Mutations in an antibody Fv designed against a MerR family transcriptional regulator

The target is a MerR family transcriptional regulator: METTDFISIERISTHYNIPISFIQNLNEYDLVQFIEVEETVCIYKTEIKEIEKMMRLHYELDINMEGLDAIFNLLNKVDSLKQEVVTLQNKLRLLGDL

The starting Fv, with heavy and light chains each numbered sequentially: VH: QVQLVQSGAEVKKPGSSVKVSCKASGGTFSAKAAHWVRQAPGQGLEWIGRIQLIMGRTNYNQKFKGRATITADKSTSTAYMELSSLRSEDTAVYYCAREVFEDVKHRFYWGQGTLVTVSS VL: QIQLTQSPSSLSASVGDRVTITCSASSSVPNVYWYQQKPGKAPKAWIYYTKKLESGVPSRFSGSGSGTDYTLTISSLQPEDFATYYCQQLLGYRLTFGGGTKVEIK

Structure prediction before any mutation:
């Protein structure tokens, strides 16, 4: 199943040629949020890019689920800090131009 | 049948802290997360935060960040929420809710609630 | 992040009336949950996955909706139905609740 907002885990498994068990493990570690749509297990399409990153780390670099968890959270922290830096830099420019 | 039993009502002074417990009992229970929700008198439901039970990650409502601490003890199947620097506005019934994912369904099991009264 | 807006905040209706409560999300969500709460009591799970009734919920209750717009409908209001109803969603690893709709009997 695939709609504009979500895609079934079976379709993800087929598209990326990965086991459903990998996707189920991501859910068990709360690295992806499963939703039920019309009796089908889906994920929100906005999570696809994160799933692609986790597949590469797992299958190409042999990183286990605990490692994926650590990496996922560190990357989110880095993104938050980058956004904070941009915000502060913009505030300094405005003050310097006044 | 899973039952969530919360600790008893508390009366606290402003500036103090409270720690509410929530124990799961009544058989084998596998939950993804433990959530804490409160309801002030005459008000709606307000999410405080959660703890994910496999790795212990927490998420908090920004309103409570810095004052709320959510922990869990897997060996006793108990979740805790501690709220510090209490104010009269923190008077509320505090509920725990366990998020369970079974048979591709999200279910929420709620505790009975714990009244916390903050008065001088 | 996601806000749920319930409408109306309160309503008065007569026994036998059809009552509709709405829950609007600030961005698309896959499903909502509904709770019934009577004064002095904990909230009770009422409807899950948008339209599935919890055990013991009368068939006069129904849920519908998708995307950003969801409804709870009572086809023929009964005296035991006056309560406050809350919608909820869990996308993004957090619970979000609507502000509640208080249903009063005229």
């Amino acid at each position: 199943m695939e709609t504009t907002d979500f895609i079934s885990i079976e379709r993800i498994s087929t598209h990326y040629n990965i086991p459903i068990s990998f996707i189920q493990n991501l859910n068990e570690y709360d690295l992806v949020q499963f939703i039920e749509v019309e009796e089908t297990v889906c994920i929100y399409k906005t999570e696809i890019k994160e799933i692609e990153k986790m597949m590469r780390l797992h299958y190409e670099l042999d990183i286990n689920m605990e490692g994926l968890d650590a990496i996922f959270n560190l990357l989110n922290k880095v993104d938050s800090l980058k956004q904070e830096v941009v915000t502060l830099q913009n505030k300094l420019r405005l003050l310097g131009d006044l | 049948q899973v039952q969530l039993v919360q600790s008893g009502a508390e009366v606290k002074k402003p500036g103090s802290s409270v720690k509410v417990s929530c124990k799961a009992s009544g058989g084998t229970f596998s939950a993804k997360a433990a959530h804490w929700v409160r309801q002030a008198p005459g008000q709606g439901l307000e999410w405080i935060g959660r703890i994910q039970l496999i790795m212990g990650r927490t998420n908090y409502n920004q309103k409570f960040k810095g004052r709320a601490t959510i922990t869990a003890d897997k060996s006793t199947s108990t979740a805790y929420m501690e709220l510090s620097s209490l104010r009269s506005e923190d008077t509320a019934v505090y509920y725990c809710a366990r998020e369970v994912f079974e048979d591709v369904k999200h279910r929420f099991y709620w505790g009975q609630g714990t009244l916390v009264t903050v008065s001088s | 992040q996601i806000q749920l807006t319930q409408s109306p905040s309160s309503l008065s209706a007569s026994v036998g009336d059809r009552v509709t409560i709405t829950c609007s999300a600030s961005s698309s969500v896959p499903n909502v949950y509904w709770y019934q709460q009577k004064p002095g009591k904990a909230p009770k799970a009422w409807i899950y996955y948008t339209k599935k009734l919890e055990s013991g919920v009368p068939s006069r209750f129904s849920g519908s909706g998708s995307g950003t717009d969801y409804t709870l409908t009572i086809s023929s209001l009964q005296p035991e139905d006056f309560a406050t109803y809350y919608c909820q969603q869990l996308l993004g690893y957090r619970l979000t609740f609507g502000g509640g709709t208080k249903v009063e009997i005229k």

All structures and all effects of mutations below are computed predictions, not measurements.

1. The starting design is the first reference. Its heavy K32, in CDR-H1, hydrogen-bonds to target N27, and heavy R50, in CDR-H2, forms a salt bridge with target D30. What is the predicted verdict on heavy K32S with heavy R50Y? Result: Strongly detrimental. The variant has no reliable pose. Losing positive charge near target D30 may be the cause, but the two mutations cannot be judged separately here.

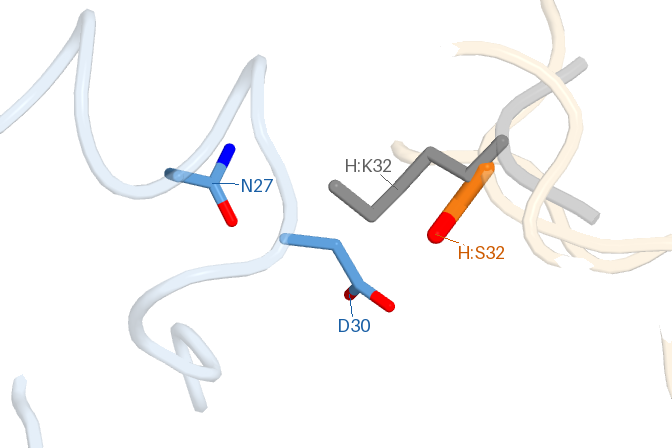
Heavy K32S, laid onto the reference pose near target N27 and D30, with the old side chain gray, the new one orange and target residues blue. Here and below, any dashes link polar atoms that lie close in one sampled model; the text follows the consensus of the predictions, so the two can differ.

2. Heavy R50 pairs with target D30, while the backbone of light S28, in CDR-L1, hydrogen-bonds to target Y44. Where does heavy R50N with light S28V stand in predicted binding? Result: Far behind the reference. The Fv cannot be placed with confidence. The missing arginine is again a suspect, though the light mutation may contribute.

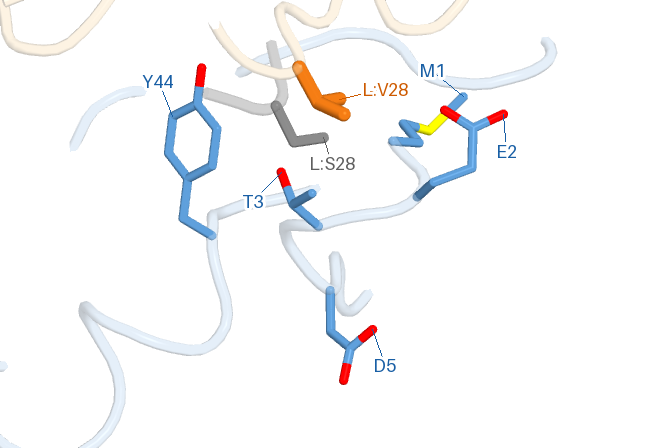
Light S28V with target M1, E2, T3, D5 and Y44.

3. Heavy Q52, in CDR-H2, hydrogen-bonds to the backbone of target Y29 and rests against D30. Would heavy Q52R be expected to raise or lower binding? Result: Lower it, most likely. The pose is too uncertain to show why. Arginine may be too long for this site, despite the acidic target residues nearby.

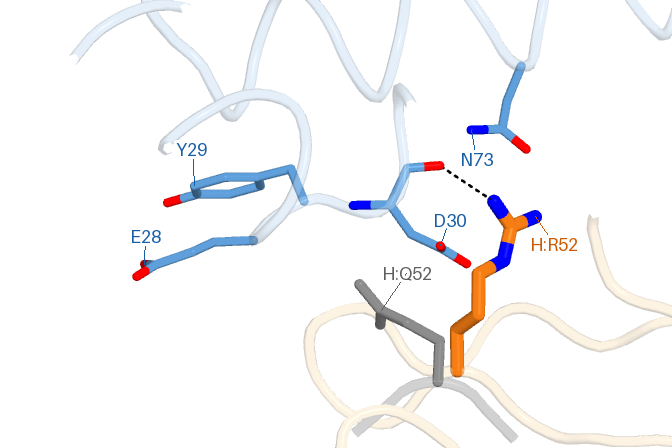
Heavy Q52R with target E28, Y29, D30 and N73.

4. Heavy R50 sets its positive charge against target D30. Does predicted binding survive heavy R50N alone? Result: No, it weakens sharply. No dependable pose emerges. Asparagine is short and neutral, so it cannot replace the salt bridge, whose loss could explain all three variants lacking this arginine.

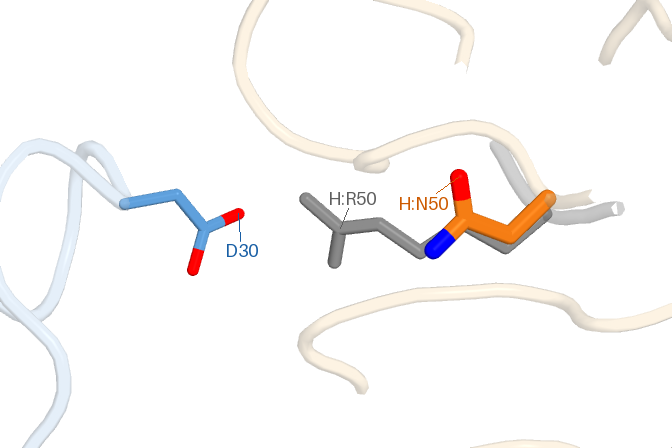
Heavy R50N with target D30.

5. Heavy M55, in CDR-H2, lies against Y29, E66 and D69 on the target's helices. What is the predicted verdict on heavy M55R? Result: Detrimental. Arginine could in principle pair with either acid, but the modelled complex is unreliable and offers no contacts to explain the drop.

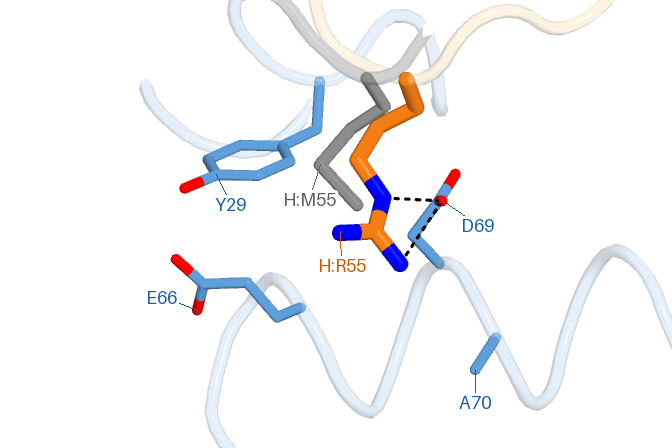
Heavy M55R with target Y29, E66, D69 and A70.

6. Light P30, in CDR-L1, sits against I35 on a target strand. Where does light P30V stand in predicted binding? Result: Far behind the reference. Its placement on the target is uncertain. Valine is also nonpolar, which suggests that proline matters for its ring shape or its restraint of the loop.

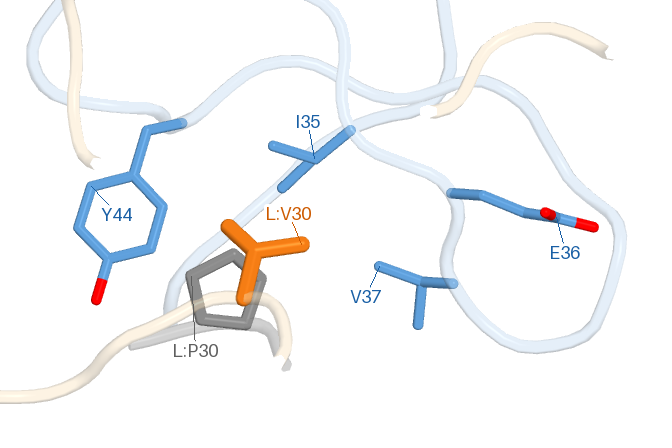
Light P30V, laid onto the reference pose, with target I35, E36, V37 and Y44.

7. Light Y49, in CDR-L2, contacts target E36. Would light Y49M be expected to raise or lower binding? Result: Raise it, most likely. Methionine keeps that contact, while hydrogen bonds from heavy H106 to target F34 and from light S28 to target Y44 disappear. The contacts do not explain the gain, though a flexible side chain may fit more easily than a ring. This variant becomes the reference.

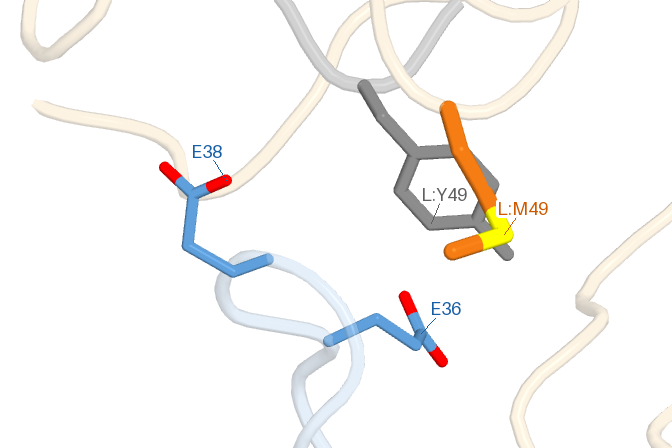
Light Y49M with target E36 and E38.

8. Heavy M55 still touches target Y29, E66 and D69. Does predicted binding survive heavy M55L intact? Result: No, it weakens greatly. Leucine reaches target Y29 and D69 but not E66, and heavy Q52 loses its hydrogen bond to the target Y29 backbone. A shorter, branched side chain probably fits these helices less well and unsettles its neighbour.

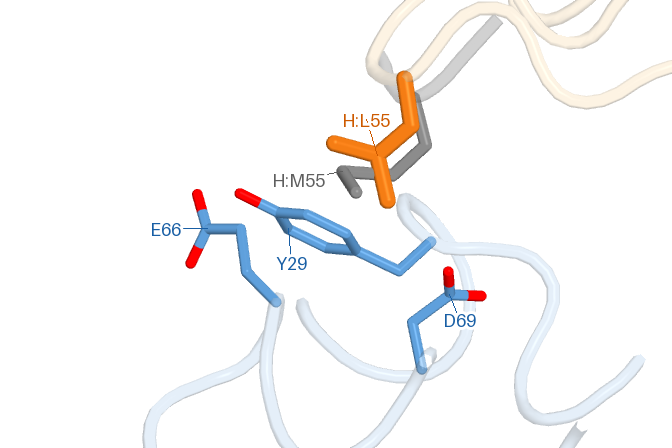
Heavy M55L with target Y29, E66 and D69.

9. Light N31, in CDR-L1, hydrogen-bonds to the backbone of target E36. What is the predicted verdict on light N31T? Result: Strongly detrimental. There is no trustworthy pose to inspect. Threonine is polar too, but may lack the reach and geometry that let the asparagine amide meet the target strand.

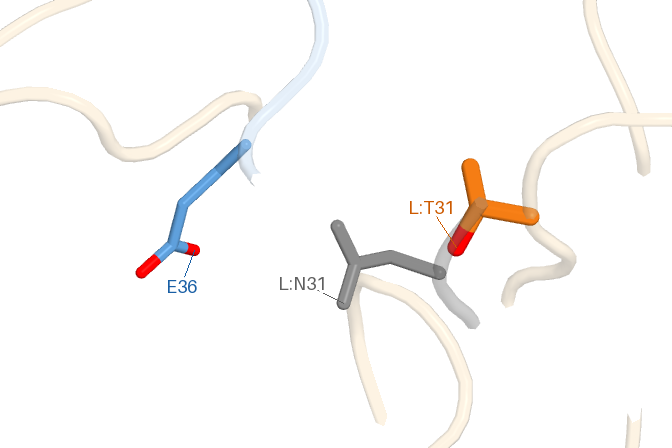
Light N31T with target E36.

10. Heavy K105, in CDR-H3, makes no consistent contact with the target. Where does heavy K105R stand in predicted binding? Result: Far ahead of the reference. Arginine only grazes target E36, but light Y33 and the backbone of heavy H106 gain hydrogen bonds to that residue, and heavy V104 now meets target T40. With the charge unchanged, the benefit seems indirect, perhaps a better seating of CDR-H3. The new reference carries this mutation and light Y49M.

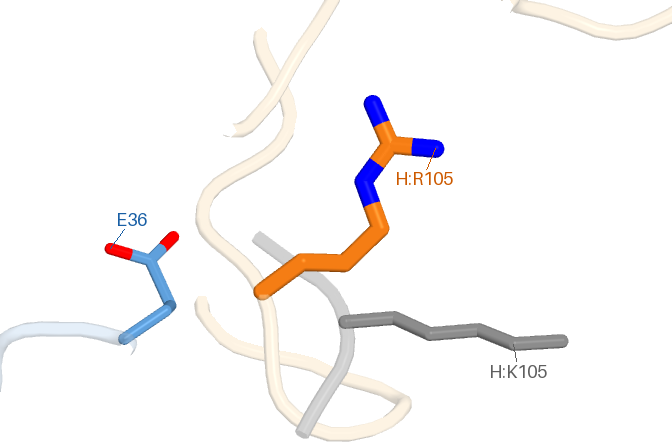
Heavy K105R with target E36.

11. Heavy H106, in CDR-H3, lies against target E36 and hydrogen-bonds to it through side chain and backbone. The backbone of light L90, in CDR-L3, bonds to target Q33. Would heavy H106Y with light L90Y be expected to raise or lower binding? Result: Raise it, most likely. Heavy Y106 keeps the packing and backbone bond at target E36, and also leans on target F34 and bonds to its backbone. Light Y90 retains the bond to target Q33. Elsewhere, heavy K32 gains contact with target E28, while light Y93 loses bonds to the target backbone at D30 and Q33. The larger ring at heavy 106 may help, but neither mutation is tested alone. Both join the reference.

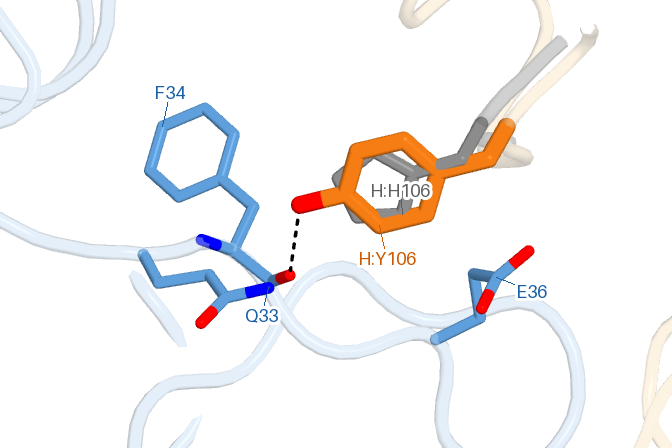
Heavy H106Y with target Q33, F34 and E36.

12. Heavy Q52 bonds to the backbone of target Y29 and touches D30. Does predicted binding survive heavy Q52L intact? Result: Yes, essentially intact. Leucine gives up the hydrogen bond but nestles against both residues. Given the earlier drop with arginine, moderate size may matter more here than polarity. The reference keeps glutamine.

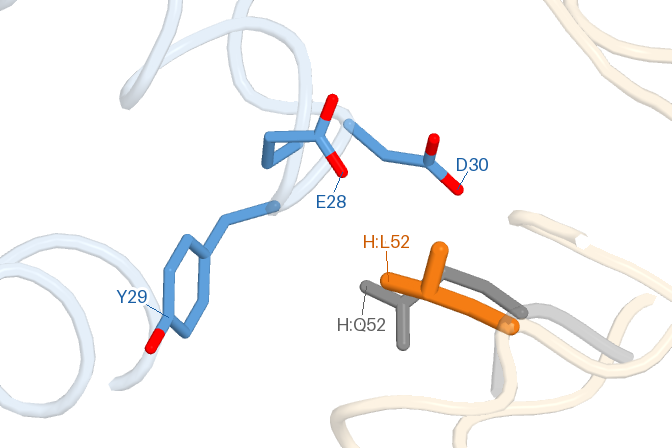
Heavy Q52L with target E28, Y29 and D30.

13. Heavy V104, in CDR-H3, rests on target E39, T40 and V41. What is the predicted verdict on heavy V104K? Result: Neutral. Lysine touches only target V41 and forms no salt bridge. Light M49 shifts from target E39 to E38, light K52 loses packing against target E39, and heavy F101 leaves target E36. Light Y93 regains its bond to the target Q33 backbone, so gains may offset losses. The reference keeps valine.

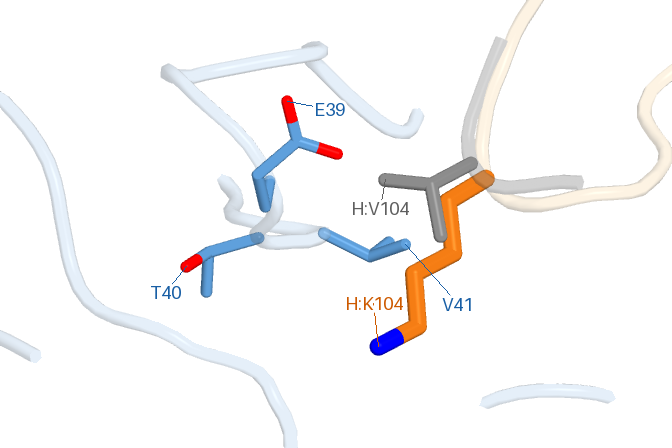
Heavy V104K with target E39, T40 and V41.

14. In the current reference, heavy M55 contacts target Y29 and D69. Where does heavy M55Y stand in predicted binding? Result: Behind the reference. Tyrosine touches and hydrogen-bonds to target Y29 but loses D69. Heavy I54 also parts from target Y29, and heavy Q52 and R57 change contacts. The rigid ring seems to disturb CDR-H2 more than its hydrogen bond repays.

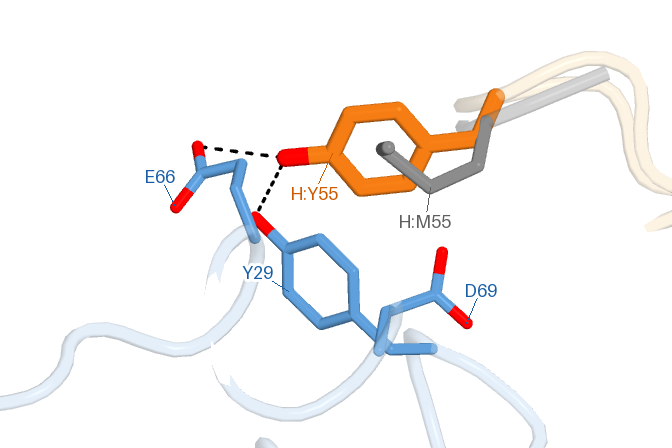
Heavy M55Y with target Y29, E66 and D69.

15. Heavy M55 spans target Y29 and D69, and the backbone of light G92, in CDR-L3, bonds to target Q33. Would heavy M55A with light G92L be expected to raise or lower binding? Result: Lower it, most likely. Alanine reaches only target Y29, and the contacts of heavy Q52 and R57 rearrange. Light L92 keeps its backbone bond to target Q33, but light Y90 loses its own. Either lost reach or added bulk could be responsible.

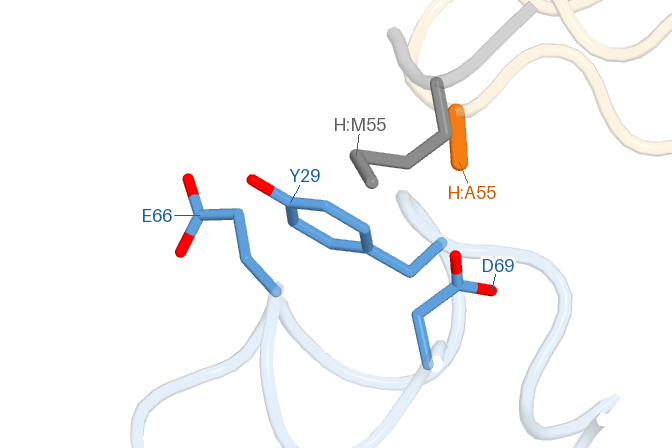
Heavy M55A with target Y29, E66 and D69.

16. Heavy K32 bonds to the backbone of target N27, lies along N27 and E28, and forms a salt bridge with D30. Does predicted binding survive heavy K32N intact? Result: No, it weakens. Asparagine merely brushes target N27. Among other shifts, heavy Q52 moves its bond from target Y29 to E28, and light Y93 regains bonds to the target backbone. Lysine's length and charge probably both suit this acidic patch.

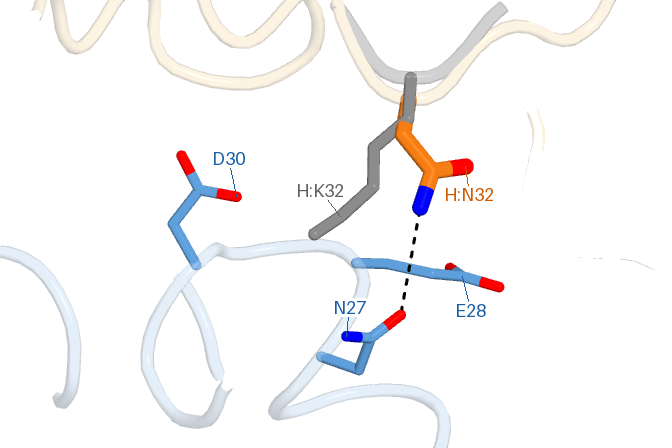
Heavy K32N with target N27, E28 and D30.

17. Heavy M55 touches target Y29 and D69 in a reference that has changed since variant 5. What is the predicted verdict on heavy M55R now? Result: Neutral. Arginine lies against target Y29, E66 and D69 and forms a salt bridge with D69, while heavy R105 settles against target E36. Its long, flexible chain may stand in for methionine, though the earlier drop suggests that this depends on the rest of the Fv. The reference keeps methionine.

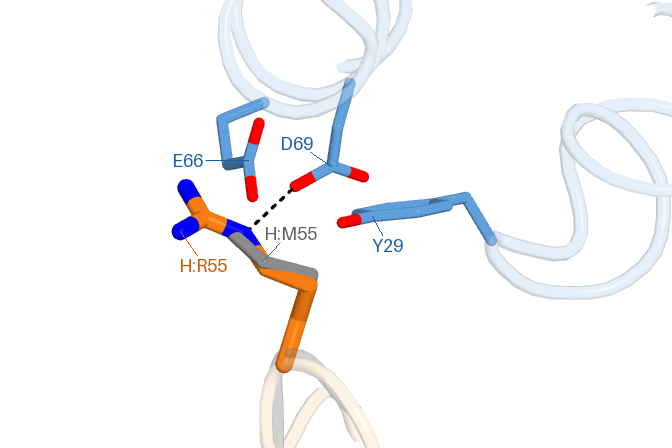
Heavy M55R with target Y29, E66 and D69.

The best design overall is variant 11, which carries heavy K105R and H106Y with light Y49M and L90Y. Its interface is modelled with confidence, and its predicted binding is far better than that of the start.

Its sequence is: VH: QVQLVQSGAEVKKPGSSVKVSCKASGGTFSAKAAHWVRQAPGQGLEWIGRIQLIMGRTNYNQKFKGRATITADKSTSTAYMELSSLRSEDTAVYYCAREVFEDVRYRFYWGQGTLVTVSS VL: QIQLTQSPSSLSASVGDRVTITCSASSSVPNVYWYQQKPGKAPKAWIYMTKKLESGVPSRFSGSGSGTDYTLTISSLQPEDFATYYCQQYLGYRLTFGGGTKVEIK

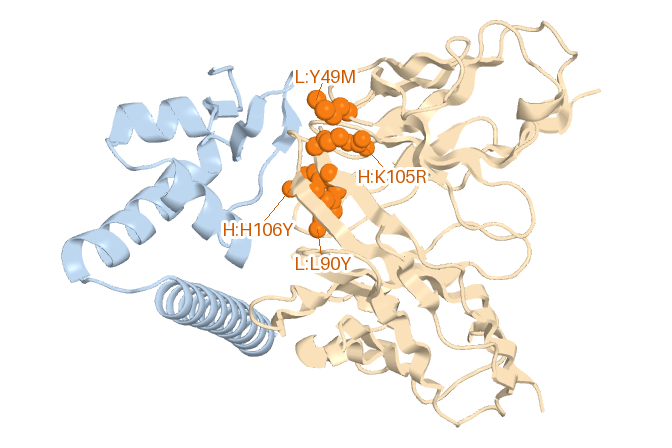
The whole final complex, with the target pale blue, the binder pale orange and side chains that differ from the start as orange spheres.

The predictions favor a binder that meets this target's acidic residues with long, positive side chains. Heavy K32 and R50 pair with target D30, heavy R57 with target D69, and light K52 with target E39. Beside target Y29, they favor a long, unbranched side chain at heavy 55, with methionine the safest, and a medium-sized one at heavy 52, either glutamine or leucine.

Along target Q33 to E36, they favor close packing and hydrogen bonds, many involving backbone. Light P30 covers target I35, light N31 and Y33 bond to target E36, heavy Y106 spans target F34 and E36, and the CDR-L3 backbone holds target Q33. Nearby, methionine is preferred to tyrosine at light 49, and arginine to lysine at heavy 105. The tyrosines at heavy 106 and light 90 are supported only as a pair, and heavy 104 accepts valine or lysine.

The predictions argue against short, neutral replacements for heavy K32 or R50, arginine at heavy 52, and leucine or tyrosine at heavy 55. They also warn against seemingly mild changes in CDR-L1, where light P30V and N31T each carry a large predicted cost.